# Reshaping a nanobody against a Nanohaloarchaea toxin

A lysine projected from one of the target's helices, offering the starting nanobody both a hydrocarbon stem to lean on and a positive tip to pair with. Beside it lay hydrophobic side chains, bordered by charges and a strand. The target was the cytotoxic translational repressor of a toxin-antitoxin stability system from unclassified Candidatus Nanohaloarchaea.

Target sequence: MNYSFKETAKNSLEELDVDEVKEILRLIEEMIEEGFSHPKVKMIKERNGDWVYRLKVDRENTNHRVFLDYVEGDIKILDIMHRDVAYEGKYGNG

Starting nanobody: DVQLQASGGGSVQAGGSLRLSCVASQNISRFFIMGWYRQVPGSQRERVALISSALILYAGSVEGRFTISRDNAKNSIYLQMNNLKPEDSAVYYCRADLDDAYWGQGTQVTVSS

Modelled complex:
Amino acid sequence: MNYSFKETAKNSLEELDVDEVKEILRLIEEMIEEGFSHPKVKMIKERNGDWVYRLKVDRENTNHRVFLDYVEGDIKILDIMHRDVAYEGKYGNG
Amino acid sequence: DVQLQASGGGSVQAGGSLRLSCVASQNISRFFIMGWYRQVPGSQRERVALISSALILYAGSVEGRFTISRDNAKNSIYLQMNNLKPEDSAVYYCRADLDDAYWGQGTQVTVSS
Repeated sequence: MNYSFKETAKNSLEELDVDEVKEILRLIEEMIEEGFSHPKVKMIKERNGDWVYRLKVDRENTNHRVFLDYVEGDIKILDIMHRDVAYEGKYGNG
Repeated sequence: DVQLQASGGGSVQAGGSLRLSCVASQNISRFFIMGWYRQVPGSQRERVALISSALILYAGSVEGRFTISRDNAKNSIYLQMNNLKPEDSAVYYCRADLDDAYWGQGTQVTVSS
């Protein structure tokens, strides 16, 4: 199973320190190995009504939400946001 | 024990190119993330580029000019530096992460105007 990053997600990672990037990547790899039944993965409904997967990254100094799609066996990382702002926009449920 | 050996630094005129190499003492497929950092005297090391199996990141100041790559067969990562500027002058360090971070000894890059 391969995964890739949308430009918006890459831009977010470029603003994080390497330890934060490393923890986010570790959790993504863990999700890939365990599948979408992983306890940190949930489907959520976007404000526009579409469904997206969300991976919670909650570590000592890394508290982010990873939003992703799964299409035809490939994972696309759409957005990576700090937990404090992750649900204020398109991923908010009202 | 992890050892990293960086090389390929040198002096070059502005607008020139250099290629840095970092050879690991172990199979680099073991490292979760590797990368290049640089440091000028009196400053903290700054991230230049990171590479993993799925991700390449660059500092904004080098994007479009520098290219990081990985060659598992040679246990190496590389930094191709094009269109060099005097502000790129620094000691360049390679880094590799398992659980802990490991650093190579630096290689000096000097860009004269």

All structures and binding outcomes here were computer predictions, with nothing measured. Residues are numbered sequentially along each chain, not by an antibody scheme. Each mutant of the nanobody was built on the running best and compared with it.

## CDR3 and the charged helix

The first mutant changed Arg95 to Leu and Asp97 to Trp. Arg95 had rested on the target's Val18 and formed a salt bridge with Asp19, while Asp97 had paired with that projecting lysine, Lys22. The thing to know about these swaps is that they greatly weakened the predicted interaction. No reliable binding arrangement emerged. Trading complementary charges for hydrophobic groups was the likely cause, though neither swap was tested alone.

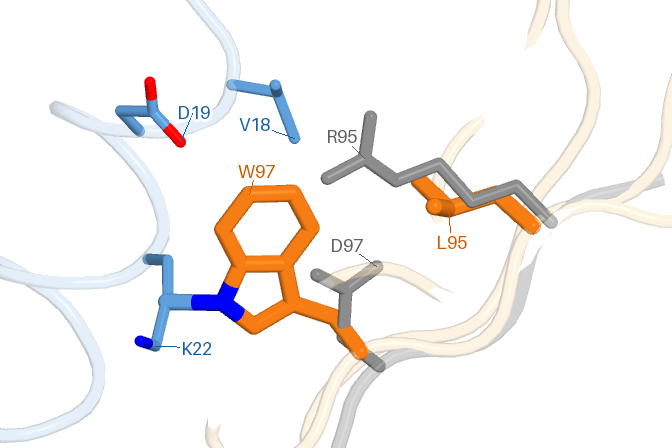
Arg95 to Leu and Asp97 to Trp, with old side chains gray, new ones orange, and target Val18, Asp19 and Lys22 blue. These views use one predicted model apiece and draw its polar contacts as dashes; the description keeps to bonds found in a majority of the models.

## The CDR2 and CDR3 loops

Next came Ala54 to Met in CDR2, where alanine had touched only the target's Tyr3. The variant was a keeper, predicted to bind better, and became the running best. Methionine reached the target's Tyr3, Phe5, Leu25 and Ile28, and the backbones of binder Ser53 and Tyr58 gained hydrogen bonds to target Tyr3 and Glu14, respectively. The long, flexible side chain probably filled hydrophobic space between strand and helix, outweighing some packing lost by binder Phe32 and Leu55.

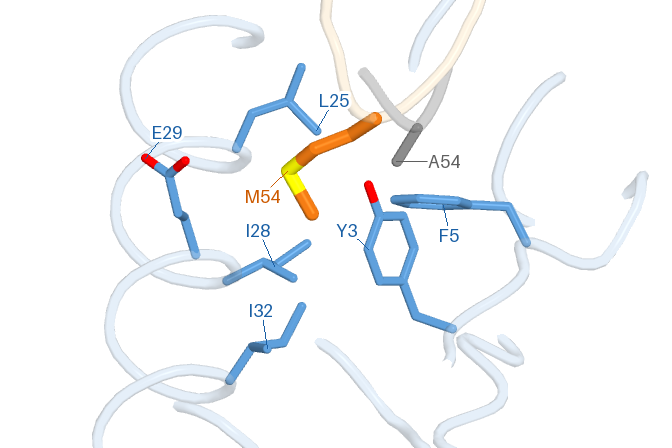
Ala54 to Met among target Tyr3, Phe5, Leu25 and Ile28.

In CDR3, Leu98 to Gln was paired with Ala101 to His. The Leu98 backbone had hydrogen-bonded to the target's Arg26, and Ala101 had no lasting contact. In this variant, the modelled interaction was strengthened, and both swaps were carried forward. The Gln98 backbone bonded to target Lys22 as well as Arg26, while His101 stayed unengaged. The loop may have settled better against these basic residues, but the gain could not be assigned to either swap.

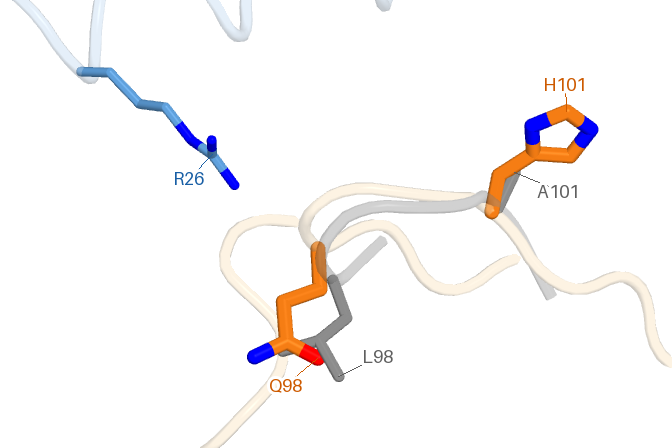
Leu98 to Gln and Ala101 to His, with target Arg26.

Met54 to Val came with Leu55 to Ile. Met54 had spanned the target's Tyr3, Phe5, Leu25 and Ile28, and Leu55 had lain against Phe5. Assuming the binder acquired both, the complex was expected to be far less stable. Ile55 added target Leu25, but Val54 fell short of Phe5 and Ile28, and binder Ser53 lost its bond to target Tyr3. Valine's shorter reach was a plausible cause, though the pair did not isolate it.

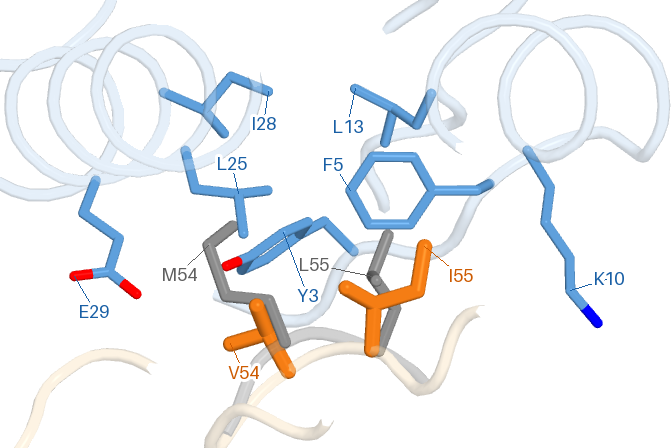
Met54 to Val and Leu55 to Ile near target Tyr3, Phe5, Leu25 and Ile28.

Leu57 to Met altered a residue lying against the target's Lys10, Leu13 and Glu14. Once this swap was made, the predicted interaction was undermined. Methionine exchanged target Lys10 for Val21, and binder Tyr58 lost its backbone bond to target Glu14. Branched leucine may have held this stretch in place better than a flexible chain could.

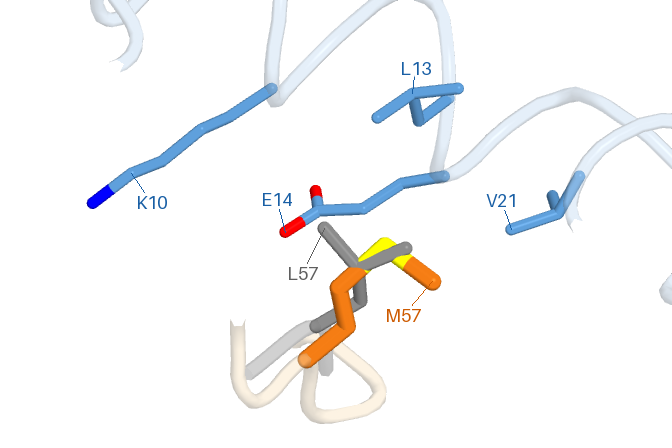
Leu57 to Met beside target Lys10, Leu13, Glu14 and Val21.

Gln98 to His replaced the residue whose backbone bonded to the target's Lys22 and Arg26. The effect on computed binding was neutral, so Gln98 stayed. Histidine kept the same bonds, as might be expected of contacts made through the main chain.

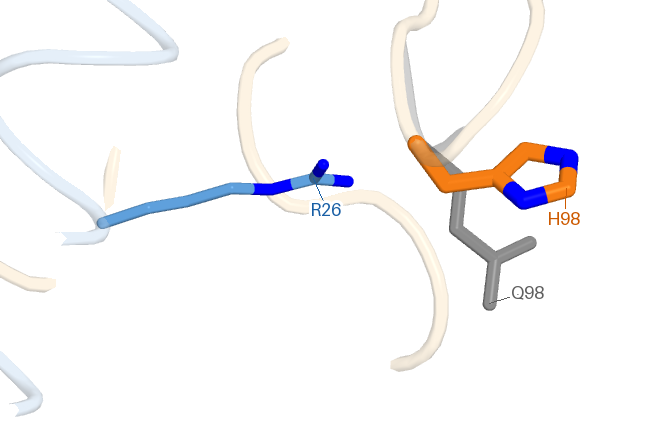
Gln98 to His beside target Arg26.

## Across the helical face

One mutant combined Phe32 to Met, Leu55 to Thr, Leu57 to His and Asp99 to Glu. On the target, Phe32 had covered Lys22, Leu25 and Arg26; Leu55 had met Phe5; Leu57 had touched Lys10, Leu13 and Glu14; and Asp99 had formed a salt bridge with Arg26. The thing to know about this set is that it severely weakened predicted binding. The nanobody found no dependable placement, perhaps because several hydrophobic contacts were disturbed together.

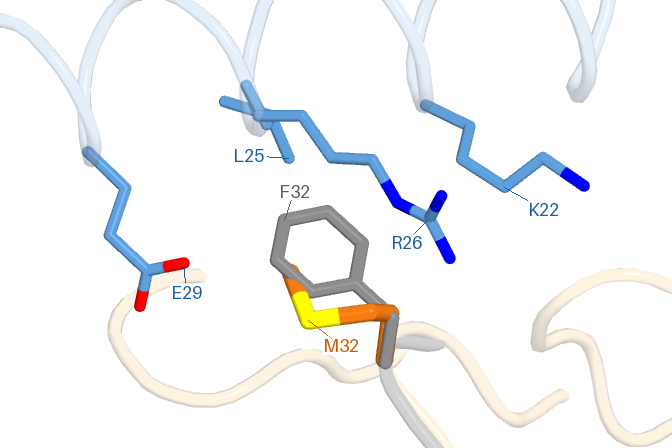
Phe32 to Met, overlaid on the earlier design's pose, with target Lys22, Leu25 and Arg26.

Another combined Ser29 to Glu, Ser53 to Asp, Leu55 to Ile and Asp99 to Thr. Ser29 had no regular partner, while the other positions had supplied the backbone bond to target Tyr3, the packing against Phe5 and the salt bridge with Arg26. This variant was one to keep, with better predicted binding, and all its swaps entered the running best.

Ile55 touched the target's Phe5, Lys10 and Leu25, and Asp53 preserved the backbone bond. Glu29 remained free, and Thr99 only grazed target Lys22 and Arg26. The target's Lys10 lost contact with binder Leu57 but formed a salt bridge with framework Glu63, which also approached the like-charged target Glu7. Broader packing and the new charge pair may have outweighed the losses, though no single swap could be credited.

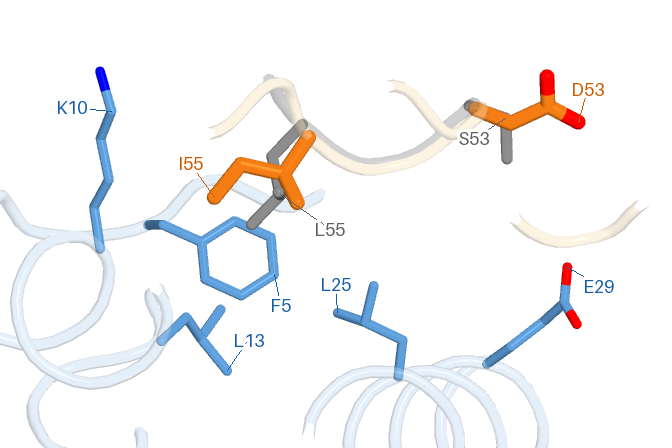
Leu55 to Ile and Ser53 to Asp, with target Phe5, Lys10, Leu25 and Glu29.

## Around the target's Leu25

Ser52 to Gly changed a CDR2 residue that had merely brushed the target's Leu25. In this variant, the modelled interaction was sharply weakened. Gly52 made no persistent contact, binder Asp53 lost its bond to target Tyr3, and binder Met54 left target Phe5, while packing shifted in CDR1 and CDR3. Serine probably helped shape the loop, which glycine would loosen.

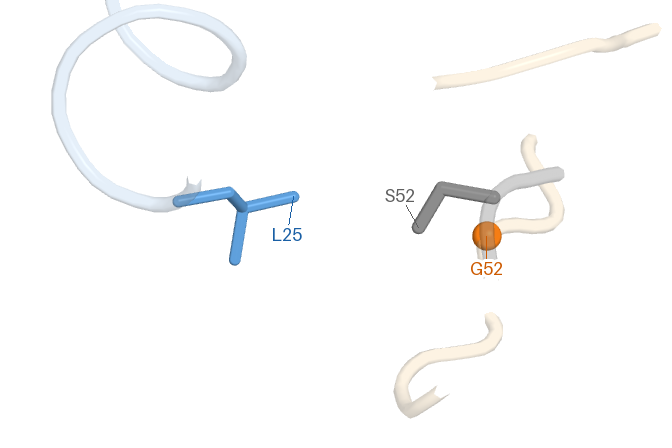
Ser52 to Gly near target Leu25.

Phe32 to Trp was tried with Ile55 to Pro. Phe32 had leaned on the target's Lys22, Leu25 and Arg26, and Ile55 on Phe5, Lys10 and Leu25. With both swaps in the binder, the complex was expected to be much less stable. No trustworthy model of it resulted. Tryptophan may have crowded the helix, or proline may have distorted the CDR2 backbone.

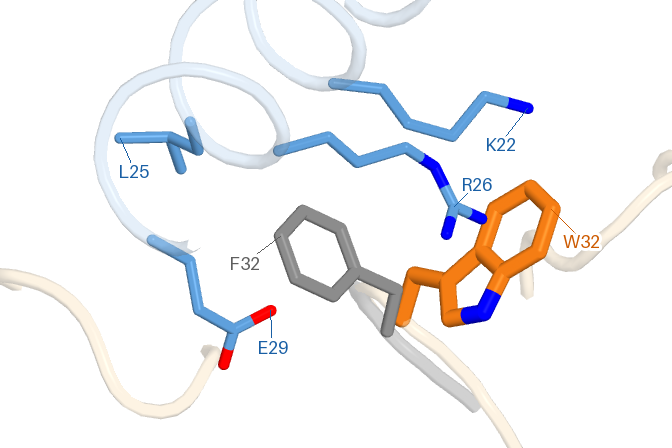
Phe32 to Trp, overlaid on the earlier design's pose, with target Lys22, Leu25 and Arg26.

Ile33 to Gly changed a CDR1 residue resting on the target's Val18 and Lys22. Once it was made, the computed interaction was badly undermined. Glycine held neither contact, binder Phe32 shifted from target Arg26 toward Val18 and Val21, and binder Leu50 came off target Val18. Isoleucine seemed both to supply packing and to brace its neighbours.

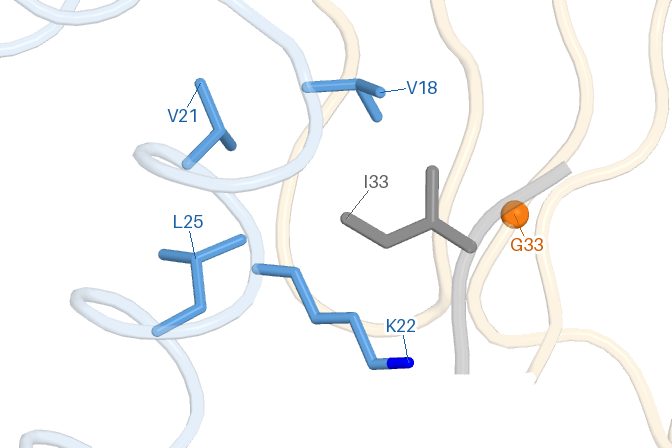
Ile33 to Gly beside target Val18, Val21, Lys22 and Leu25.

Ser52 to Val returned to the light contact with target Leu25. Its effect on predicted binding was strongly detrimental. With no convincing arrangement, there were no contacts to explain why. Valine, like glycine, lacks serine's hydroxyl, which may have supported the loop.

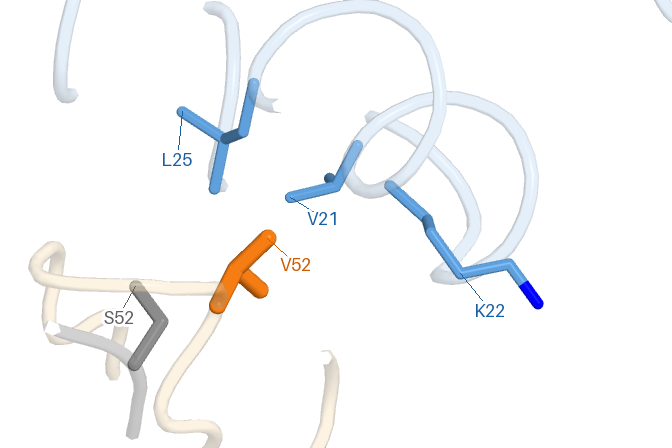
Ser52 to Val, overlaid on the earlier design's pose, with target Val21, Lys22 and Leu25.

Phe32 to Tyr, Ile33 to Leu, Leu57 to Tyr and Tyr58 to Arg came together. The CDR1 pair had covered the target's Val18, Lys22, Leu25 and Arg26. Leu57 had touched target Leu13, Glu14 and Val21, and the Tyr58 backbone had bonded to Glu14. The thing to know here is that the predicted interaction was far weaker. The binder could not be placed with confidence, possibly because the new shapes no longer fitted the helices, though the responsible swap remained unknown.

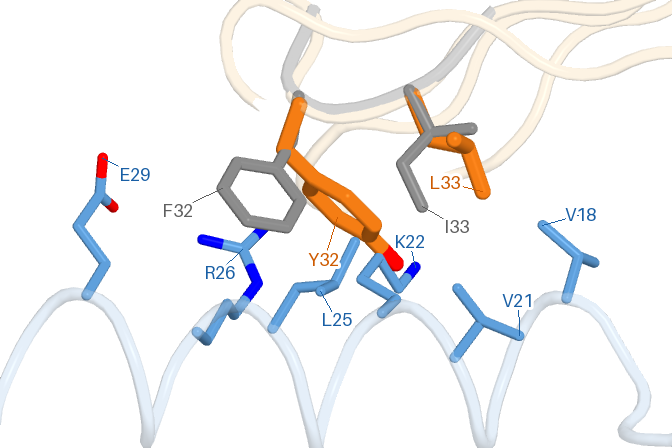
Phe32 to Tyr and Ile33 to Leu, overlaid on the earlier design's pose, with target Val18, Lys22, Leu25 and Arg26.

## The hydrophobic patch and the outer loop positions

Asp100 to Ser changed a CDR3 residue with no sustained target contact. The variant brought no gain and no loss in predicted binding, and Asp100 was retained. Serine was equally unengaged, suggesting that this charge mattered little to the interface.

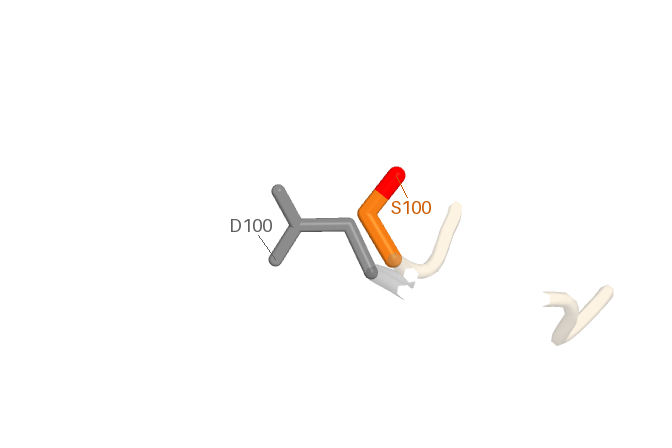
Asp100 to Ser, with no target residue near enough to draw.

Ser52 to Gly was then combined with Leu57 to Phe. The serine had skimmed target Leu25, and the leucine had lain on Leu13, Glu14 and Val21. In this variant, the computed interaction was greatly weakened. No credible complex emerged. Since the glycine swap had been damaging alone, the result said little about phenylalanine.

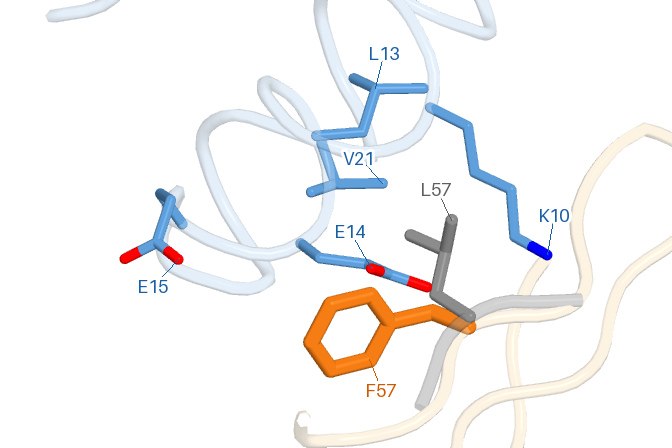
Leu57 to Phe, overlaid on the earlier design's pose, with target Leu13, Glu14 and Val21.

Met54 to Gly revisited the side chain among the target's Tyr3, Phe5, Leu25 and Ile28. Assuming the binder took this swap, the complex was predicted to be far less stable. Glycine scarcely reached target Tyr3 and Phe5, and binder Asp53 lost its backbone bond. Together with alanine and valine, this suggested that the patch rewarded a long hydrophobic side chain.

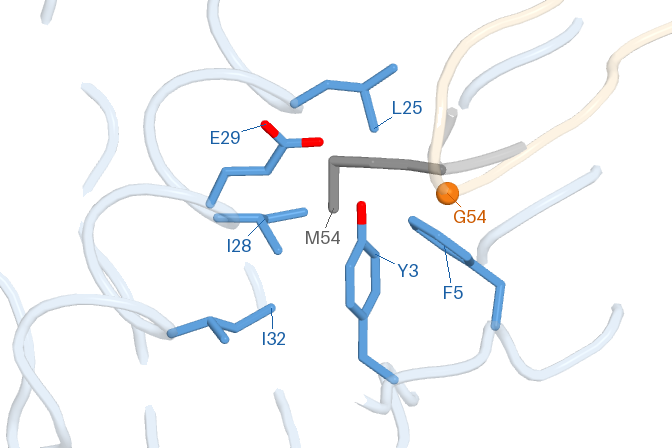
Met54 to Gly among target Tyr3, Phe5, Leu25 and Ile28.

Ser52 to Thr accompanied Ile56 to Asp. The old residues had made glancing contact with target Leu25 and Lys10, respectively. Once both swaps were made, the modelled interaction remained about that of the running best, and neither was adopted. Thr52 settled against target Leu25, while Asp56 brushed Lys10 and Glu14. Threonine resembles valine in shape but keeps a hydroxyl, supporting a role for that group, although the second swap could have masked a cost.

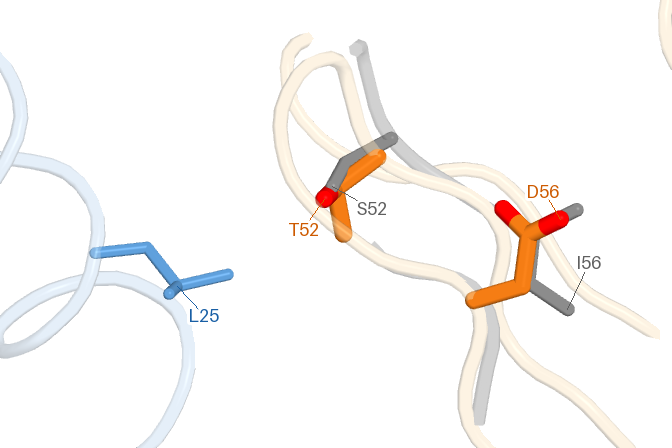
Ser52 to Thr and Ile56 to Asp, with target Leu25.

Ile55 to Tyr changed the residue nestled among the target's Phe5, Lys10 and Leu25. The effect on expected binding was severely detrimental. No reliable fit was found, plausibly because a large ring with a polar tip did not suit a space that had accepted leucine and isoleucine.

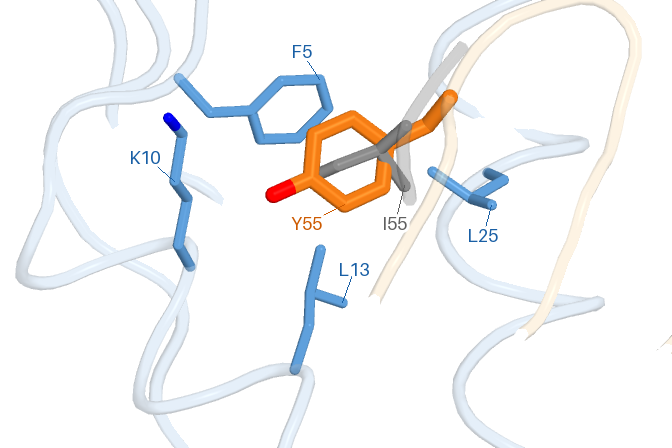
Ile55 to Tyr, overlaid on the earlier design's pose, with target Phe5, Lys10, Leu13 and Leu25.

Arg30 to Ser and Phe31 to Leu altered CDR1 residues that had no consistent target partner. The thing to know about this pair is that it left the predicted interaction essentially alone, and it was not carried forward. The replacements also made no lasting contact, so both positions probably lay outside the interface.

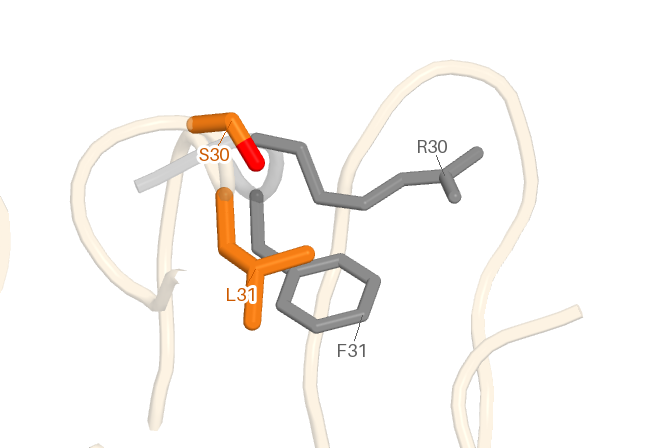
Arg30 to Ser and Phe31 to Leu, with no target residue near enough to draw.

## The whole interface

The overall best design carried Ser29 to Glu, Ser53 to Asp, Ala54 to Met, Leu55 to Ile, Leu98 to Gln, Asp99 to Thr and Ala101 to His. It was predicted to bind far better than the start, with a confidently modelled interface.

Final nanobody: DVQLQASGGGSVQAGGSLRLSCVASQNIERFFIMGWYRQVPGSQRERVALISDMIILYAGSVEGRFTISRDNAKNSIYLQMNNLKPEDSAVYYCRADQTDHYWGQGTQVTVSS

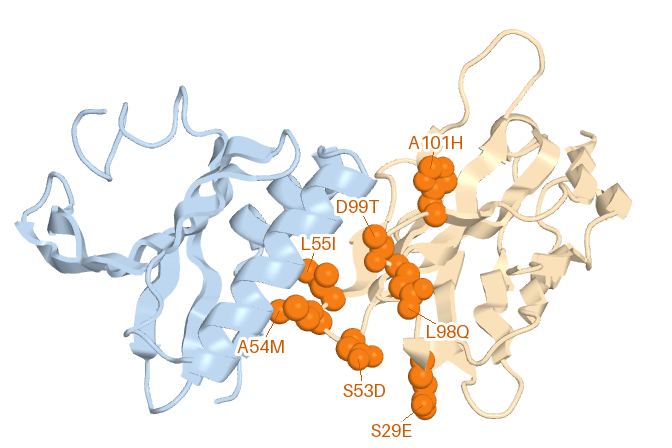
The final complex, with the target pale blue, the binder pale orange and side chains that differ from the start as orange spheres.

The predictions favored a binder whose CDR2 fitted the target's hydrophobic surface closely. That meant a long methionine at 54 to reach target Tyr3, Phe5, Leu25 and Ile28, a branched aliphatic residue at 55, and leucine at 57. A small hydroxyl-bearing residue at 52 appeared to support that loop, while Phe32 and Ile33 in CDR1 covered the helix around target Lys22.

Around this core, the favored design paired binder Arg95, Asp97 and Glu63 with target Asp19, Lys22 and Lys10, respectively. Framework Arg47 bonded to the target's backbone, and binder positions 53, 58 and 98 made hydrogen bonds through their own. Binder positions 30, 31 and 100 tolerated the swaps tried. The predictions argued against glycine at 33, 52 or 54, valine at 52, tyrosine at 55, methionine at 57, and replacing the charges at 95 and 97 together with hydrophobic side chains.